Designing an antibody Fv against the cyanophage Pam3 plug protein gp18

The target is a cyanophage baseplate Pam3 plug gp18 domain-containing protein, possibly a single domain of it. The site joins strands and loops near the start of its sequence with a loop and strand near the end.

Target sequence: MADSRYAFTPSENNNPPFQITVTLDGGNYIFKTWYNIYSRRWFFTLSDLNQNVIRNAPLISSTEALDINLVFNLFSQNTLIYRDDLGFIYVKDVSSS

Starting Fv: VH: EVQLVQSGAEVKKPGESLKISCKASGYSFTSYWIGWVRQMPGKGLEWMGIIYPGNSDTRYSPSFQGQVTISADKSISTAYLQWSSLKASDTAMYYCARESLNTGIEDYWGQGTLVTVSS VL: DIQMTQSPSSLSASVGDRVTITCQASQDILFTLNWYQQKPGKAPKLLIYDAKKLQTGVPSRFSGSGSGTDFTLTISSLQPEDIATYYCQQDIYRSPHTFGQGTKVEIK

Backbone model:
Amino acid sequence: MADSRYAFTPSENNNPPFQITVTLDGGNYIFKTWYNIYSRRWFFTLSDLNQNVIRNAPLISSTEALDINLVFNLFSQNTLIYRDDLGFIYVKDVSSS
Amino acid sequence: EVQLVQSGAEVKKPGESLKISCKASGYSFTSYWIGWVRQMPGKGLEWMGIIYPGNSDTRYSPSFQGQVTISADKSISTAYLQWSSLKASDTAMYYCARESLNTGIEDYWGQGTLVTVSS
Amino acid sequence: DIQMTQSPSSLSASVGDRVTITCQASQDILFTLNWYQQKPGKAPKLLIYDAKKLQTGVPSRFSGSGSGTDFTLTISSLQPEDIATYYCQQDIYRSPHTFGQGTKVEIK
Repeated sequence: MADSRYAFTPSENNNPPFQITVTLDGGNYIFKTWYNIYSRRWFFTLSDLNQNVIRNAPLISSTEALDINLVFNLFSQNTLIYRDDLGFIYVKDVSSS
Repeated sequence: EVQLVQSGAEVKKPGESLKISCKASGYSFTSYWIGWVRQMPGKGLEWMGIIYPGNSDTRYSPSFQGQVTISADKSISTAYLQWSSLKASDTAMYYCARESLNTGIEDYWGQGTLVTVSS
Repeated sequence: DIQMTQSPSSLSASVGDRVTITCQASQDILFTLNWYQQKPGKAPKLLIYDAKKLQTGVPSRFSGSGSGTDFTLTISSLQPEDIATYYCQQDIYRSPHTFGQGTKVEIK
């Protein structure tokens, strides 16, 4: 499976809530971002198609020098990273890198 | 069906102004980036810049910054490329193109507008 | 600014030949490399996006490979209708997007 990217640019104009479907380990999951007004930072929620929450965590950006896997310890065939400098969420295939 | 229909060919003299148009239909105009590509006679494609009509966010290639103006009128789903003072070197084919939602690829193209600038 | 260099600038091949066109980026662009076909007098047409993904309606004889800085477009068996100029394009950032110089493909 080739690497994939999904356009996402969180801004003050993120109305309505941003939601995409991503493929991880051959399955489809719902990746939703939302702004936490108390912590003043963006979060993501990863859910299965039955709406069971798998992970809810801060939306932390990777850099060119360092990938931060948002789904650490959850999937074996894919990593999921966010690059705010590029405006994309990336699903990387571990075997094809 | 997504369509981008550009305004007709133009023959101009150096120093004249020009505004060419790209009318979009078949999709939500304000939800997609739309851009312009130049092709000089016998030459390759040159990316000029893009606009997001929903908020007018406009970005230019360094080579075209200050040389042209990209704009949009969302009430009529139309993007524009504009020169204040044409040069002979502006003679080219100009394409508008829409970017995909999921990537920055140009998945739909207009038919092109030929601009000829000569004395 | 990211420069894209295509090779060769032109080529001539027979119907049925395997044709390869290369594209090199001046810096790492991950997999964000697209291929376009332009026939004379026509607007460009998207063939391949994100290095390897075939656009809907594009014949399976077209394929893409590569990542990082080095990318290849392959036509497994050249057909007469494949006479065109082929362009690579990077779009790693929102702006600018850069095209290669083009590769003209002819039937000999």

The target's strands contribute S4 to A7, F18 to I20, G87, F88 and Y90, and its loops add D3, T9, N14, D85 and L86. Binder residues are marked HC (heavy chain) or LC (light chain), and unmarked residues belong to the target. Numbering is sequential along each chain. All structures here are predictions, and every effect on binding is computed from them rather than measured. Each mutant is compared with the parent sequence, the best design up to that point.

1. Q: What happens with LC T32->A and LC R94->F together?

A: The modelled interface improves greatly, and both substitutions are kept. LC A32 loses most of the threonine's contact with R5. In CDR-L3, LC R94 only grazes F88, whereas LC F94 packs against A7, T9 and F88 and forms a backbone hydrogen bond with L86. LC Y93 also gains contact with D85. An aromatic ring probably suits this largely nonpolar patch, although the two substitutions are not separated here.

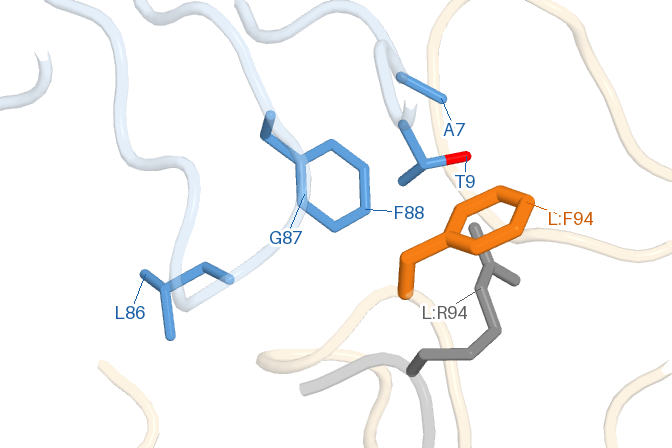
LC R94->F, with the old side chain gray, the new one orange, and target A7, T9, L86 and F88 blue. These views use one predicted model apiece and draw its polar contacts as dashes; the text goes by what most predictions agree on, which may be fewer bonds.

2. Q: How does HC R59->N, in CDR-H2, fare?

A: The predicted effect is negative, so the parent sequence stays. The arginine hydrogen-bonds to T9, while asparagine, perhaps too short, makes no lasting contact.

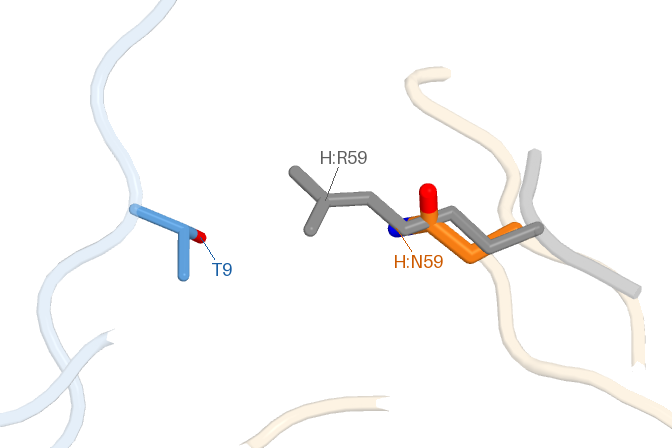
HC R59->N beside target T9.

3. Q: What does LC D91->N do in CDR-L3?

A: Predicted affinity increases, and this mutant becomes the parent sequence. The backbone hydrogen bond to R5 remains, and the salt bridge to R5 becomes a hydrogen bond. Since LC D50 already pairs with that arginine, a neutral amide may be easier to bury than a second acid.

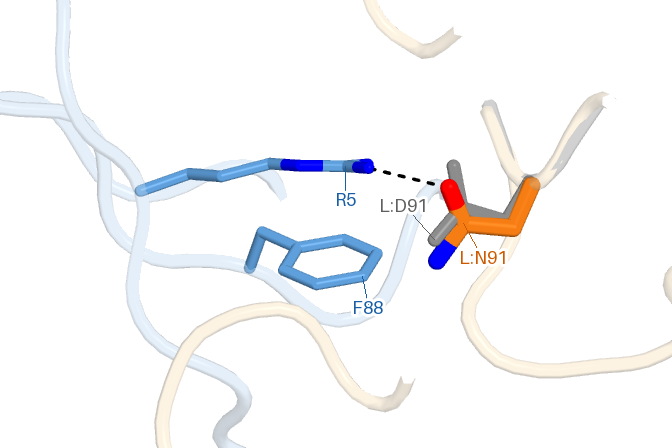
LC D91->N with target R5 and F88.

4. Q: What follows from HC Y52->L with LC N91->S?

A: The pair is predicted to be deleterious and is dropped. HC L52 brushes N15, where the tyrosine has no steady contact, and LC S91 retains both kinds of hydrogen bond to R5. These contacts do not explain the decline.

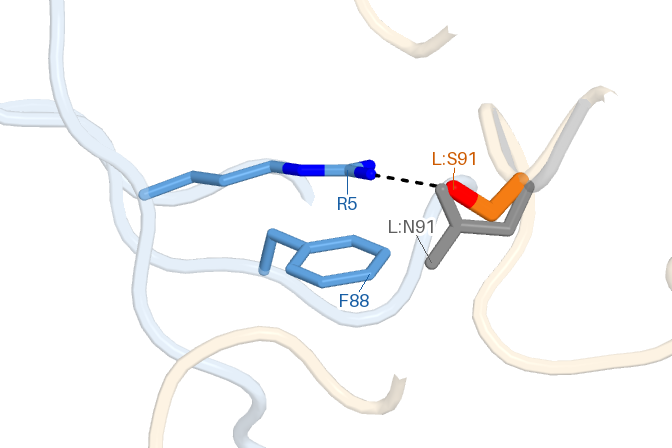
LC N91->S with target R5 and F88.

5. Q: What is the effect of LC F94->L?

A: The modelled interface deteriorates sharply, so phenylalanine stays. Leucine keeps the T9 contact and the backbone bond to L86 but no longer packs against A7 or F88. Hydrophobicity alone seems insufficient, and the broad ring may be needed to span the patch.

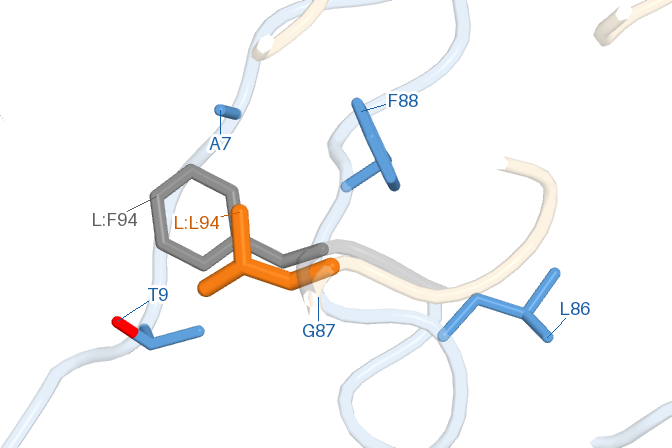
LC F94->L among target A7, T9, L86 and F88.

6. Q: What about HC R59->Q?

A: Predicted affinity decreases greatly, and arginine is retained. In this parent sequence it only grazes T9, yet the glutamine mutant cannot be placed on the target with confidence. So slight a contact does not account for the loss.

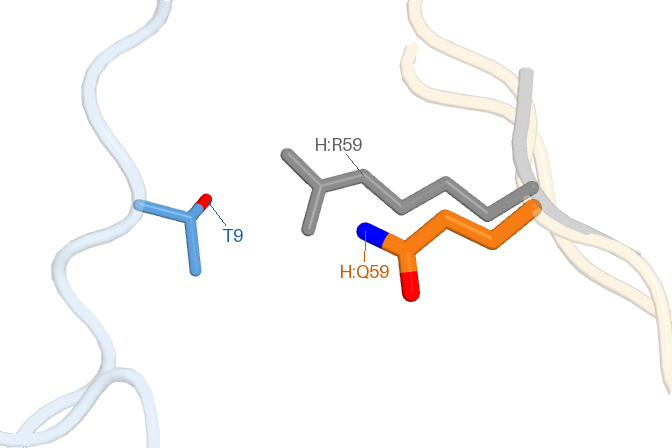
HC R59->Q laid onto the parent pose near target T9.

7. Q: And an aromatic residue there, HC R59->Y?

A: This is predicted to be strongly deleterious and is discarded. The light contact with T9 gives way to an uncertain binding pose. Arginine's charge or reach may matter in a way the contacts do not show.

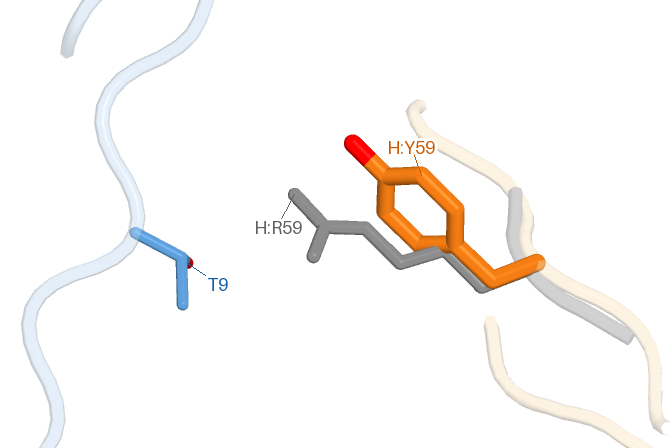
HC R59->Y overlaid on the parent pose beside target T9.

8. Q: How does HC D57->A combine with LC F94->L?

A: The predicted effect is strongly negative, and neither is kept. In the parent sequence HC D57 brushes S11 and LC F94 covers A7, T9 and F88, while the mutant has no reliable pose. The leucine is already costly alone, so the alanine's share is unknown.

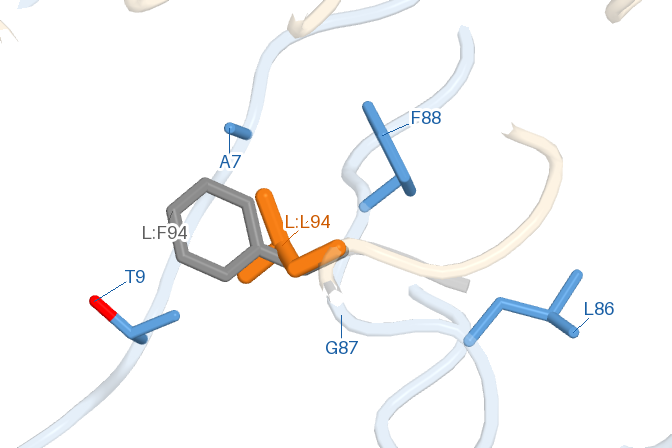
LC F94->L with target A7, T9, L86 and F88.

9. Q: What comes of HC L101->R with LC D50->F?

A: They are predicted to destabilize the complex greatly and are set aside. Beforehand, HC L101 lightly touches A7 and LC D50 forms a salt bridge with R5. Afterwards the pose is uncertain. Removing an acid and adding a positive charge plausibly suits R5 poorly, but either substitution could be responsible.

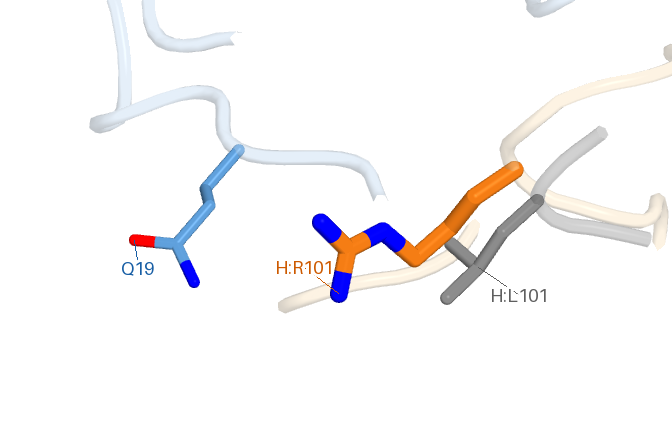
HC L101->R laid onto the parent pose near target Q19.

10. Q: What do HC N102->W and LC I92->L do?

A: They are predicted to be beneficial, and both enter the parent sequence. In CDR-H3, HC W102 preserves the asparagine's packing on Y6 and backbone hydrogen bond with A7, and also reaches I20. LC L92 rests on L86 as isoleucine does. The indole's added nonpolar contact is a plausible cause, though it is not isolated.

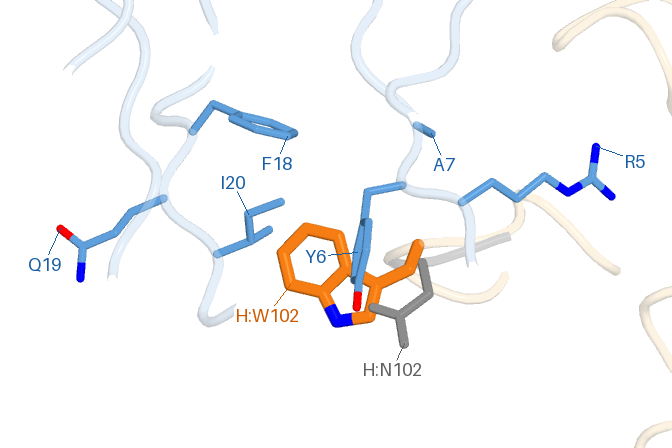
HC N102->W with target Y6, A7, F18 and I20.

11. Q: How do the neighbouring HC T103->V and HC G104->L fare?

A: The pair is predicted to be about neutral and is not adopted. HC V103 grazes R5 and F88 just as threonine does. HC L104 adds packing on A7 that glycine lacks, and HC W102 gains F18, but LC F94 loses F88. The gains and the loss may cancel.

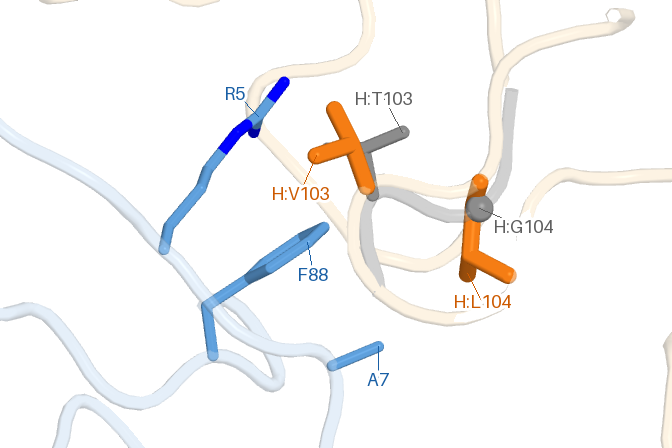
HC T103->V and HC G104->L with target R5, A7 and F88.

12. Q: What happens with LC K53->R and LC N91->V?

A: The modelled interface deteriorates severely, and the parent sequence stands. LC K53 hydrogen-bonds to the backbone of D3 and LC N91 to R5, whereas the mutant settles into no dependable pose. Valine's side chain cannot hydrogen-bond, which may contribute, as may the bulkier arginine.

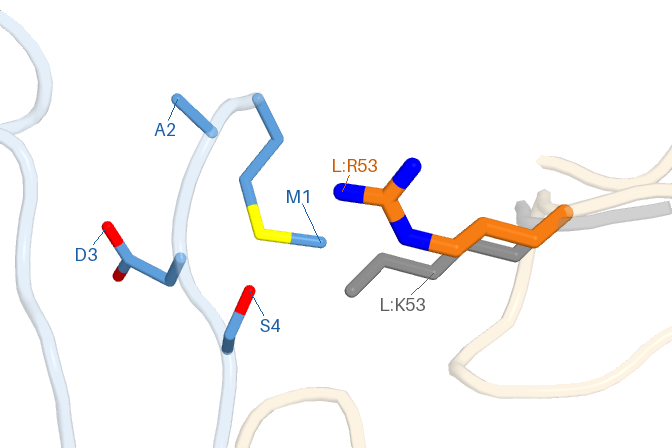
LC K53->R overlaid on the parent pose by target A2, D3 and S4.

13. Q: What about HC R59->K with LC F94->S?

A: Predicted affinity decreases steeply, and both are rejected. HC K59 loses the faint T9 contact. LC S94 keeps the backbone bond to L86 but none of the ring's packing. HC N55 gains N13, but HC W102 loses Y6 and LC K53 loses its bond to D3. The missing ring is a likely contributor, as in mutant 5.

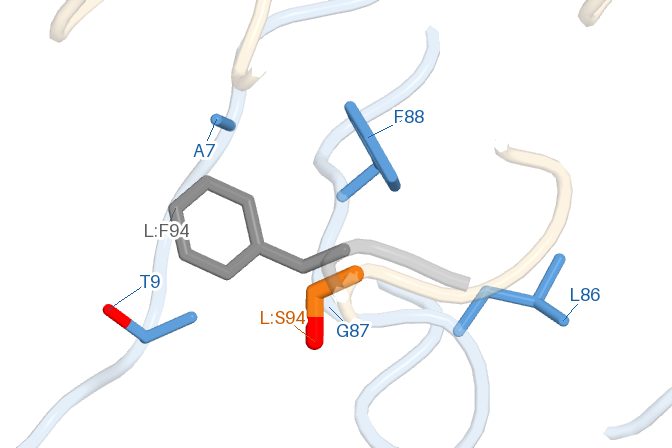
LC F94->S among target A7, T9, L86 and F88.

14. Q: What does LC F31->L do in CDR-L1?

A: It is predicted to destabilize the complex greatly, so phenylalanine remains. The ring lies against D3, R5 and Y90, and with leucine no trustworthy pose emerges. A flat aromatic face probably fits against arginine and tyrosine better than a branched chain does.

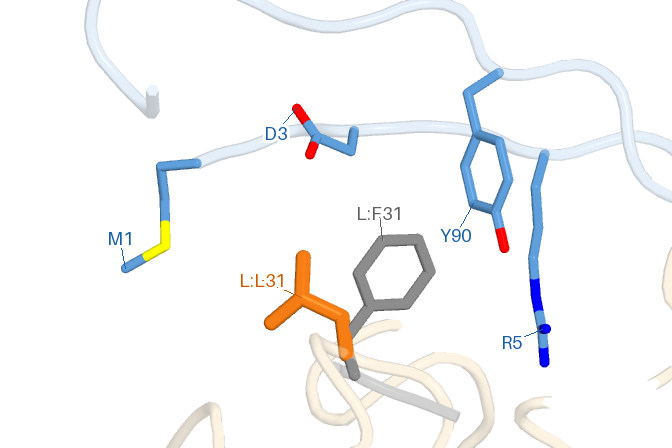
LC F31->L with target D3, R5 and Y90.

15. Q: What results from LC N91->D with LC L92->G?

A: The predicted effect is strongly negative, and neither is carried forward. The parent residues bond to R5 and pack against L86, respectively, but the mutant's placement is uncertain. Aspartate undoes mutant 3, while glycine removes a nonpolar side chain and may loosen the loop.

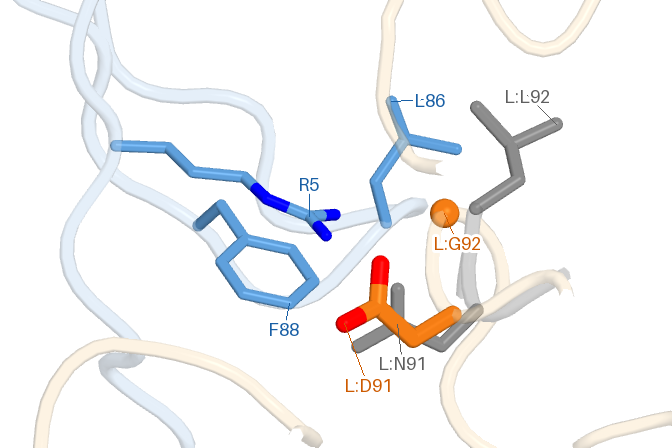
LC N91->D and LC L92->G laid onto the parent pose with target R5, L86 and F88.

16. Q: How does HC Y52->G with LC L92->N turn out?

A: This mutant is predicted to be highly deleterious and is dropped. It cannot be positioned reliably. A polar amide may be a poor replacement for leucine against L86. HC Y52 has no steady target contact, but could support its own loop.

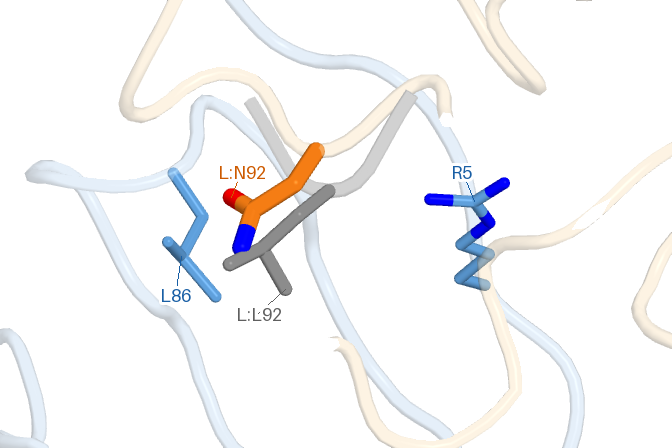
LC L92->N overlaid on the parent pose near target R5 and L86.

17. Q: What is the effect of HC W102->N with LC Y93->G?

A: Predicted affinity decreases, and the parent sequence is kept. HC N102 holds on to Y6 and A7 but loses I20. LC G93 only brushes L86 and F88, where tyrosine packs against D85 and L86. Lost packing at either position could explain the result.

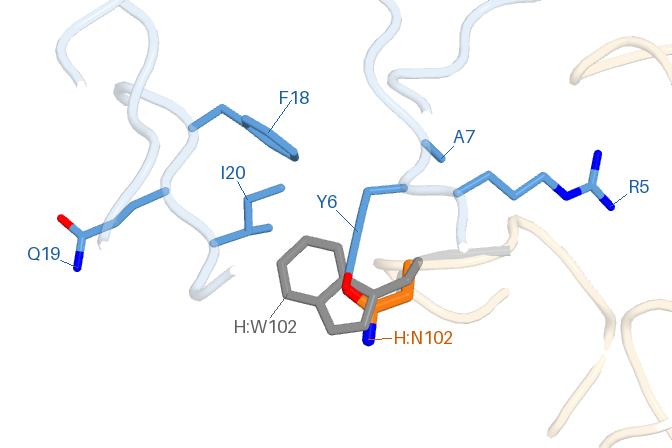
HC W102->N with target Y6, A7, F18 and I20.

The best design overall is mutant 10, which carries HC N102->W, LC T32->A, LC D91->N, LC I92->L and LC R94->F. Its modelled interface improves greatly on the starting one and is predicted with moderate confidence.

Final Fv: VH: EVQLVQSGAEVKKPGESLKISCKASGYSFTSYWIGWVRQMPGKGLEWMGIIYPGNSDTRYSPSFQGQVTISADKSISTAYLQWSSLKASDTAMYYCARESLWTGIEDYWGQGTLVTVSS VL: DIQMTQSPSSLSASVGDRVTITCQASQDILFALNWYQQKPGKAPKLLIYDAKKLQTGVPSRFSGSGSGTDFTLTISSLQPEDIATYYCQQNLYFSPHTFGQGTKVEIK

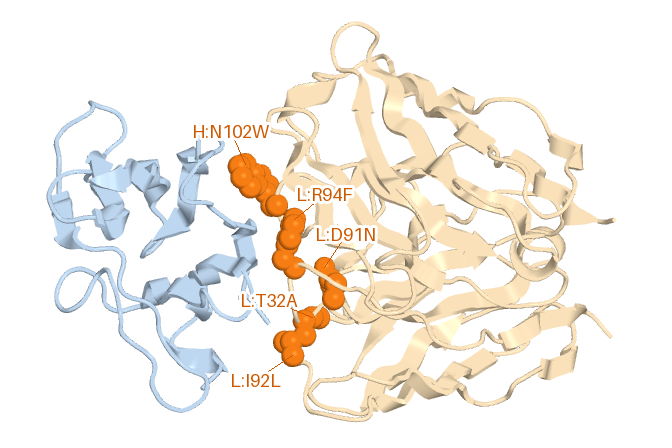
The whole final complex, with the target pale blue, the binder pale orange, and side chains that differ from the start as orange spheres.

For this target, the predictions favor an interface carried mainly by the light chain. Around R5 they favor an acid at LC 50, a neutral amide at LC 91 and phenylalanine at LC 31, with LC K53 bonding to the backbone of D3. LC L92 and LC Y93 supply bulky side chains against L86, and phenylalanine at LC 94 spans A7, T9 and F88. On the heavy chain, they favor tryptophan at HC 102 against Y6 and I20, with its backbone bonded to A7, while HC N55 rests on N14.

The predictions argue against replacing either of these phenylalanines with leucine, and against exchanging HC R59 despite its slight contact. On the less direct evidence of paired substitutions, they also disfavor losing the acid at LC 50, placing glycine or asparagine at LC 92, and placing glycine at LC 93.